User: Arginine stands out at this site on a bacterial YlxR domain-containing protein, recurring across its strands and beyond. How does my 75-residue minibinder meet it?

Target: MKKSQPIRMCIACRSRHPQKSLIRLKHDGKEIVQFNGMGRSFYLCKSCVKDDKKLKGLAKRFKQDAEQLARLLGTLA

Starting binder: SEELDEKFETLAKKYFGDKADEVMAIFQDEILEQAKKGNEKAVLKIVREAAKEVGGVSEKAVKEFTKGIVAAAAS

Predicted complex (target, then binder):
Amino acid sequence: MKKSQPIRMCIACRSRHPQKSLIRLKHDGKEIVQFNGMGRSFYLCKSCVKDDKKLKGLAKRFKQDAEQLARLLGTLA
Amino acid sequence: SEELDEKFETLAKKYFGDKADEVMAIFQDEILEQAKKGNEKAVLKIVREAAKEVGGVSEKAVKEFTKGIVAAAAS
Repeated sequence: MKKSQPIRMCIACRSRHPQKSLIRLKHDGKEIVQFNGMGRSFYLCKSCVKDDKKLKGLAKRFKQDAEQLARLLGTLA
Repeated sequence: SEELDEKFETLAKKYFGDKADEVMAIFQDEILEQAKKGNEKAVLKIVREAAKEVGGVSEKAVKEFTKGIVAAAAS
């Protein structure tokens, strides 16, 4: 079956999903924010958004507060 | 395009090996954006950054990947 949209990989679990089913983010040099159309972006799947362990790992990777990251993702979901 | 994304994955697996997933997770959009513009120098710079980030990738592989993805984007 031919796919109609790009497949991208979740940064946390490396699973592959249609791009539109993923949350698209960027690191602006200070913190993880919603992608704004410019620069290097990455994706997070809906399962990992709800997985506290994955979020803590992601926050640690980017040296960001885990509760702040969870709050951001809650507004995007 | 779907065909370009598939070519990216093929080239990433060929030249980055077991690091292909990390390259796809972090660098795919930026590499493809520049490859679509035909900016081979920009693509090479980003691919070198990806190779440095994931480690264990030769400069030859960086150059071959760059040529391959720029050619794929031009077709």

Expert: All structures and binding effects here are computed predictions, not measurements. The binder mainly uses its second helix. There, Asp29 forms salt bridges with target Arg8 and Arg24 and hydrogen bonds with target Ser41 and Tyr43, while Ala25 rests against target Ile11. Each mutant is compared with the parent sequence, meaning the best design so far.

User: What do D5M, M24F and D29L do?

Expert: They are expected to reduce affinity, and the mutant has no reliable pose. Binder Asp5 and Asp29 both pair with target Arg8, which hydrophobic replacements cannot do. Losing those charges probably matters, though no change is isolated.

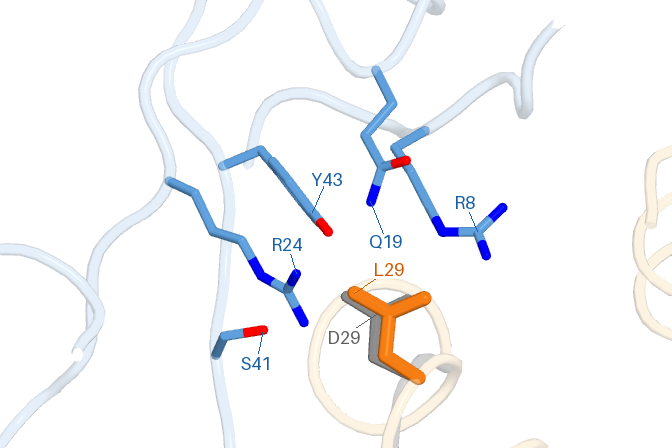
D29L overlaid on the parent pose, with the old side chain gray, the new one orange, and target residues including Arg8, Arg24 and Tyr43 blue. These views use one predicted model apiece and draw its polar contacts as dashes; the text counts only contacts that most of the models share.

User: And E9Y, E22K, F27Y and Q28R?

Expert: This is a poorer predicted binder, with uncertain placement. It removes the acids paired with target Arg16 and Arg61 and adds positive charges near target Arg61 and Arg8, plausibly causing repulsion.

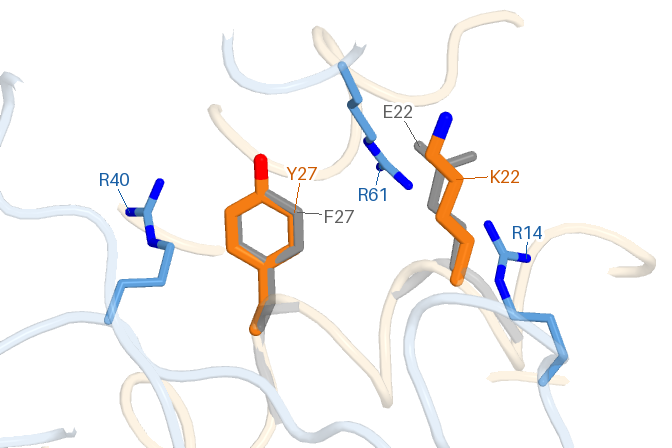
E22K and F27Y overlaid on the parent pose, with target Arg14, Arg40 and Arg61.

User: What about D21E, E22P, E30Q and E49P?

Expert: The set is predicted to be damaging. No dependable complex emerges, but the acids bridging to target Arg61 and Arg40 are gone, and prolines may distort the binder's second and third helices.

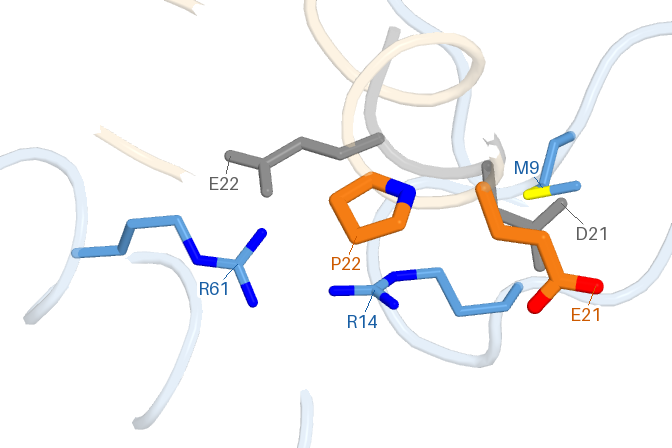
D21E and E22P with target Met9, Arg14 and Arg61.

User: How does A25W fare alone?

Expert: The mutant is less likely to bind, by the model. Binder Ala25 sits against target Ile11, whereas the tryptophan version finds no clear pose. Its bulk may be hard to accommodate in this sequence.

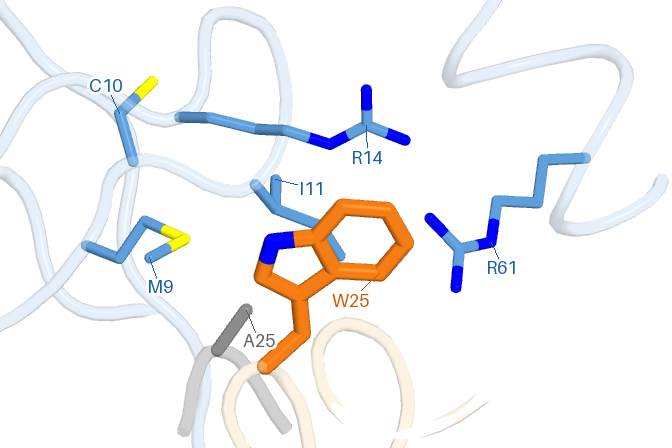
A25W with target Met9, Ile11 and Arg61.

User: What happens with E9K and M24E?

Expert: The pair is expected to enhance affinity, and this mutant replaces the start as the parent sequence. Binder Met24 only grazes target Met9 and Arg16, while Glu24 packs against the former and forms a salt bridge with the latter. Binder Asp21 also pairs with that arginine. These gains seem to outweigh trading the binder's Glu9 bridge for a lysine near the same positive charge.

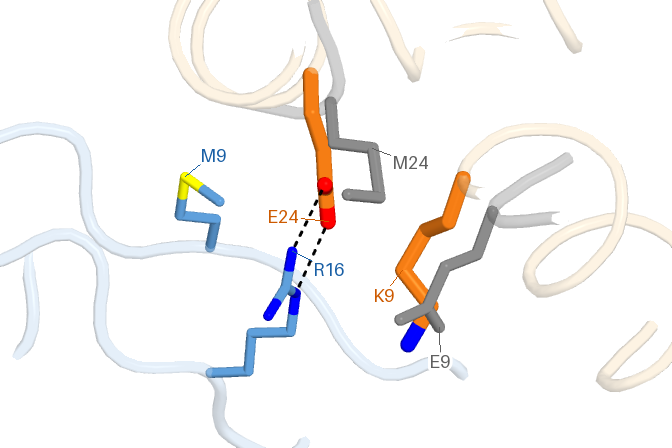
M24E and E9K with target Met9 and Arg16.

User: And E24R with A25Y?

Expert: That makes a far poorer predicted binder, without a trustworthy pose. Binder Arg24 would put positive charge by target Arg16 in place of a salt bridge, and tyrosine may crowd target Met9 and Ile11 where alanine fits.

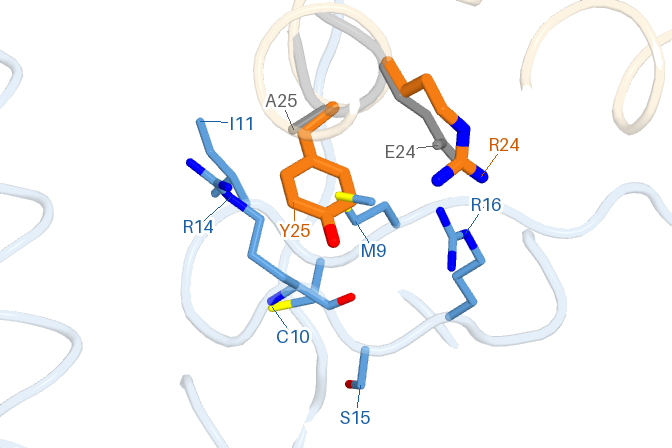
A25Y and E24R overlaid on the parent pose, with target Met9, Ile11 and Arg16.

User: What about A25W with I26M?

Expert: Together they are expected to reduce affinity sharply. In the parent sequence, Ala25 lies against target Met9 and Ile11, and Ile26 only skims the target. Two altered neighbors may upset that fit, but the mutant's placement is unresolved.

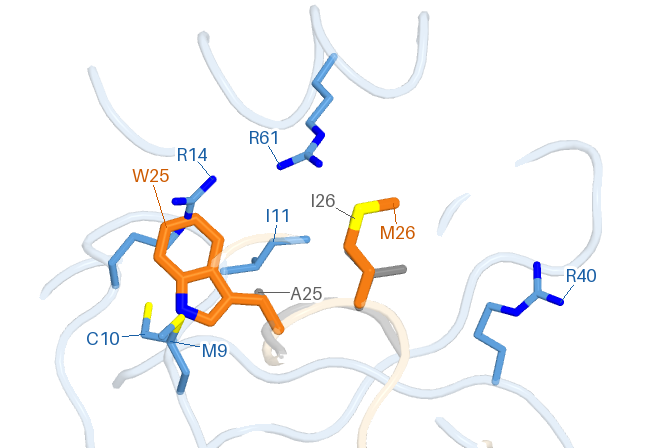
A25W and I26M overlaid on the parent pose, with target Met9, Ile11, Arg40 and Arg61.

User: And A25W alone in this parent sequence?

Expert: It is predicted to be very damaging. Alanine's packing against target Met9 and Ile11 gives way to no settled pose, so tryptophan alone is enough to cause a large loss here.

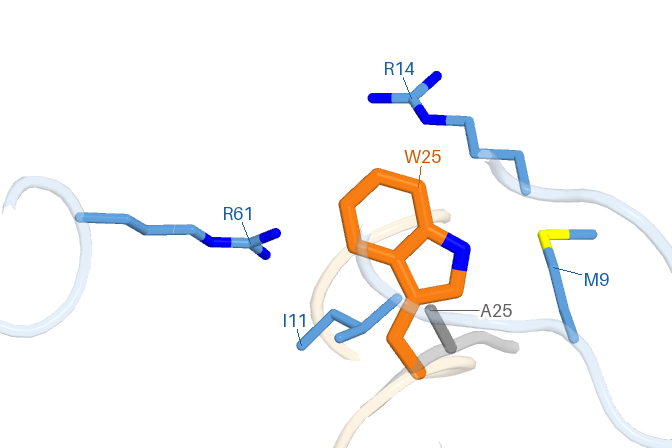
A25W with target Met9, Ile11, Arg14 and Arg61.

User: What do E2S, D18K, I26M and E33K do?

Expert: They give a better predicted binder and are all carried forward. Unlike the loosely touching isoleucine, binder Met26 nestles against target Ile11, Phe42 and Phe62, and its backbone hydrogen bonds to target Arg40. Binder Asp5 gains a hydrogen bond to the target's Ile7 backbone, though binder Glu30 and Glu49 lose their bridges to Arg40. The other new residues make no lasting contact, so flexible methionine reaching a hydrophobic patch is a plausible but unproven cause.

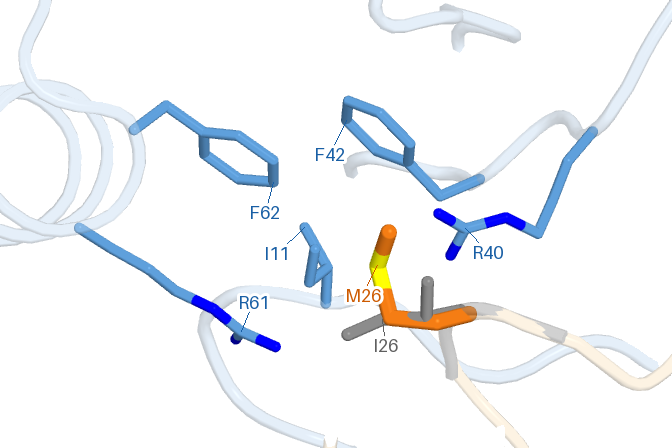
I26M with target Ile11, Arg40, Phe42 and Phe62.

User: How about T10K, Q34H and I46V?

Expert: By the model, this mutant is more likely to bind, and it becomes the parent sequence. None of the old residues steadily touches the target, and of the new ones only Val46 brushes target Arg40. Binder Glu30 and Glu49 regain their bridges to that arginine as Met26 loses its hydrogen bond, suggesting an indirect benefit.

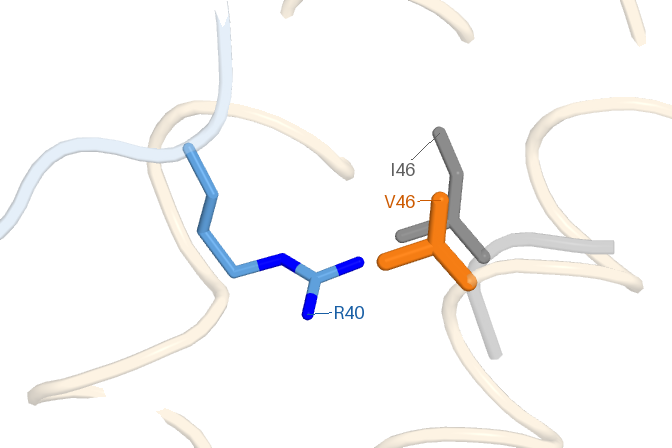
I46V with target Arg40.

User: And A25L with E30Q?

Expert: These changes are expected to reduce affinity greatly. Leucine keeps alanine's contacts with target Met9 and Ile11, but binder Met26 loses its packing against Ile11. Neutral Gln30 touches target Arg40 without a salt bridge, and binder Glu49 loses its bridge too. A new one between binder Asp21 and target Arg14 apparently cannot compensate.

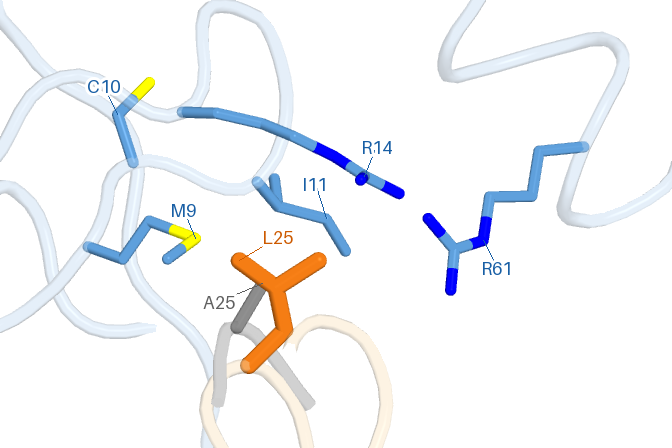
A25L with target Met9, Ile11 and Arg14.

User: What does K9P do?

Expert: It is predicted to be advantageous and is kept. Binder Lys9 presses a positive charge against target Arg16, whereas proline touches it only lightly. Binder Asp5 also gains packing against target Pro6. Relief of repulsion probably outweighs proline's usual cost in a helix.

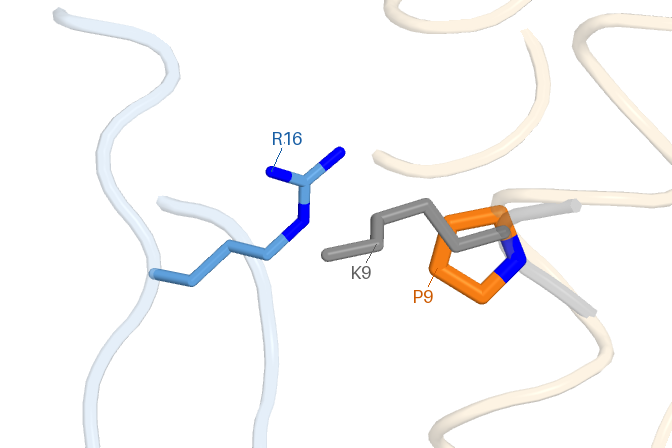
K9P with target Arg16.

User: What about A25W with K36E?

Expert: This is a better predicted binder and the new parent sequence. Binder Trp25 retains alanine's contacts with target Met9 and Ile11 and extends to target Phe42 and Arg61. Binder Glu36 makes no stable contact, but replaces a positive charge near target Arg8. Elsewhere, binder Asp21 switches its bridge from target Arg16 to Arg14, binder Glu22 loses its bridge to target Arg61, and binder Met26 eases off target Ile11. The intervening changes may let tryptophan fit, or K36E may supply the gain.

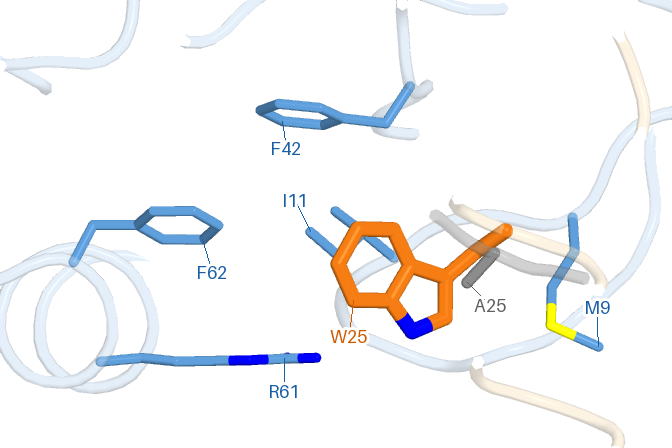
A25W with target Met9, Ile11, Phe42 and Arg61.

User: And F27L with L32R?

Expert: The mutant is much less likely to bind, by the model, and cannot be placed reliably. It gives up the aromatic ring lying against target Arg40 and puts arginine where leucine skims target Arg8. Either lost packing or repulsion could be responsible.

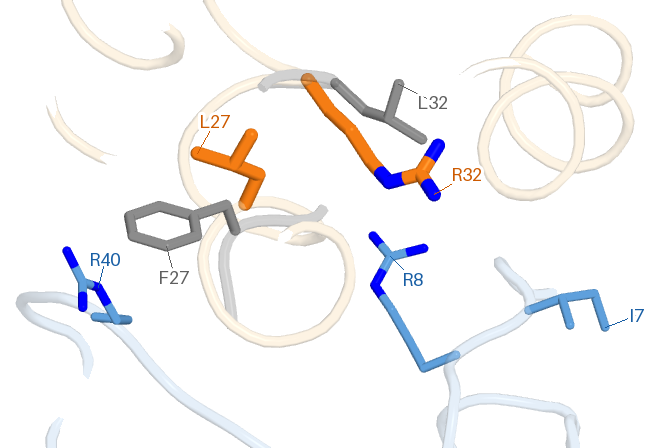
L32R and F27L with target Ile7, Arg8 and Arg40.

User: How do D5S, D21R, M26I and F27L fare?

Expert: They are predicted to be severely damaging, leaving the pose undetermined. Binder Asp5 and Asp21 pair with target Arg8 and Arg14, respectively, so neutralizing one and reversing the other probably hurts. The ring against target Arg40 also disappears again.

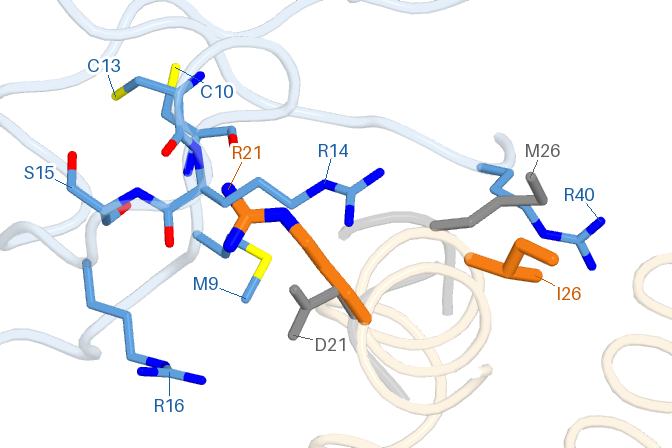
D21R and M26I overlaid on the parent pose, with target Met9, Arg14, Arg16 and Arg40.

User: What about W25M, F27T and Q28F?

Expert: The result is a far poorer predicted binder, with no convincing pose. It replaces the tryptophan spanning the hydrophobic patch, the phenylalanine against target Arg40 and the glutamine against target Arg8. Disrupted packing is likely, though the effects cannot be separated.

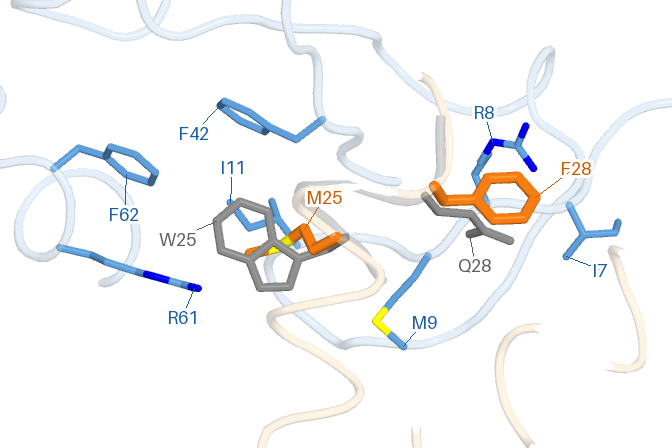
W25M and Q28F overlaid on the parent pose, with target Arg8, Met9, Ile11 and Phe42.

User: Which design is best overall?

Expert: The parent sequence that gains A25W and K36E is best, and is a far better predicted binder than the start. It also carries E2S, E9P, T10K, D18K, M24E, I26M, E33K, Q34H and I46V.

Its sequence: SSELDEKFPKLAKKYFGKKADEVEWMFQDEILKHAEKGNEKAVLKVVREAAKEVGGVSEKAVKEFTKGIVAAAAS

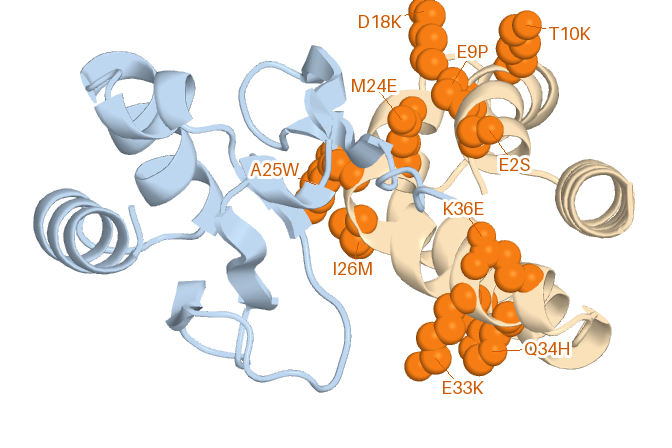
The whole final complex, with the target pale blue, the binder pale orange and side chains that differ from the start as orange spheres.

User: So what does this target want from a binder?

Expert: The predictions favor acids facing its arginines: binder Asp5 at target Arg8, Asp29 at Arg8 and Arg24, Asp21 at Arg14, Glu24 at Arg16, and Glu30 and Glu49 at Arg40. They also favor keeping binder Phe27 and Gln28 against target Arg40 and Arg8, although all these preferences rest on combined changes.

Binder position 25 suits a hydrophobic side chain against target Met9 and Ile11. Alanine fits across several backgrounds, while tryptophan reaches further but is predicted to be damaging alone in earlier ones.

The predictions generally disfavor stripping away the interface acids or placing positive charge beside target arginines. Proline depends on context: it is preferred to lysine at binder position 9, but appears in a poorer predicted binder at positions 22 and 49.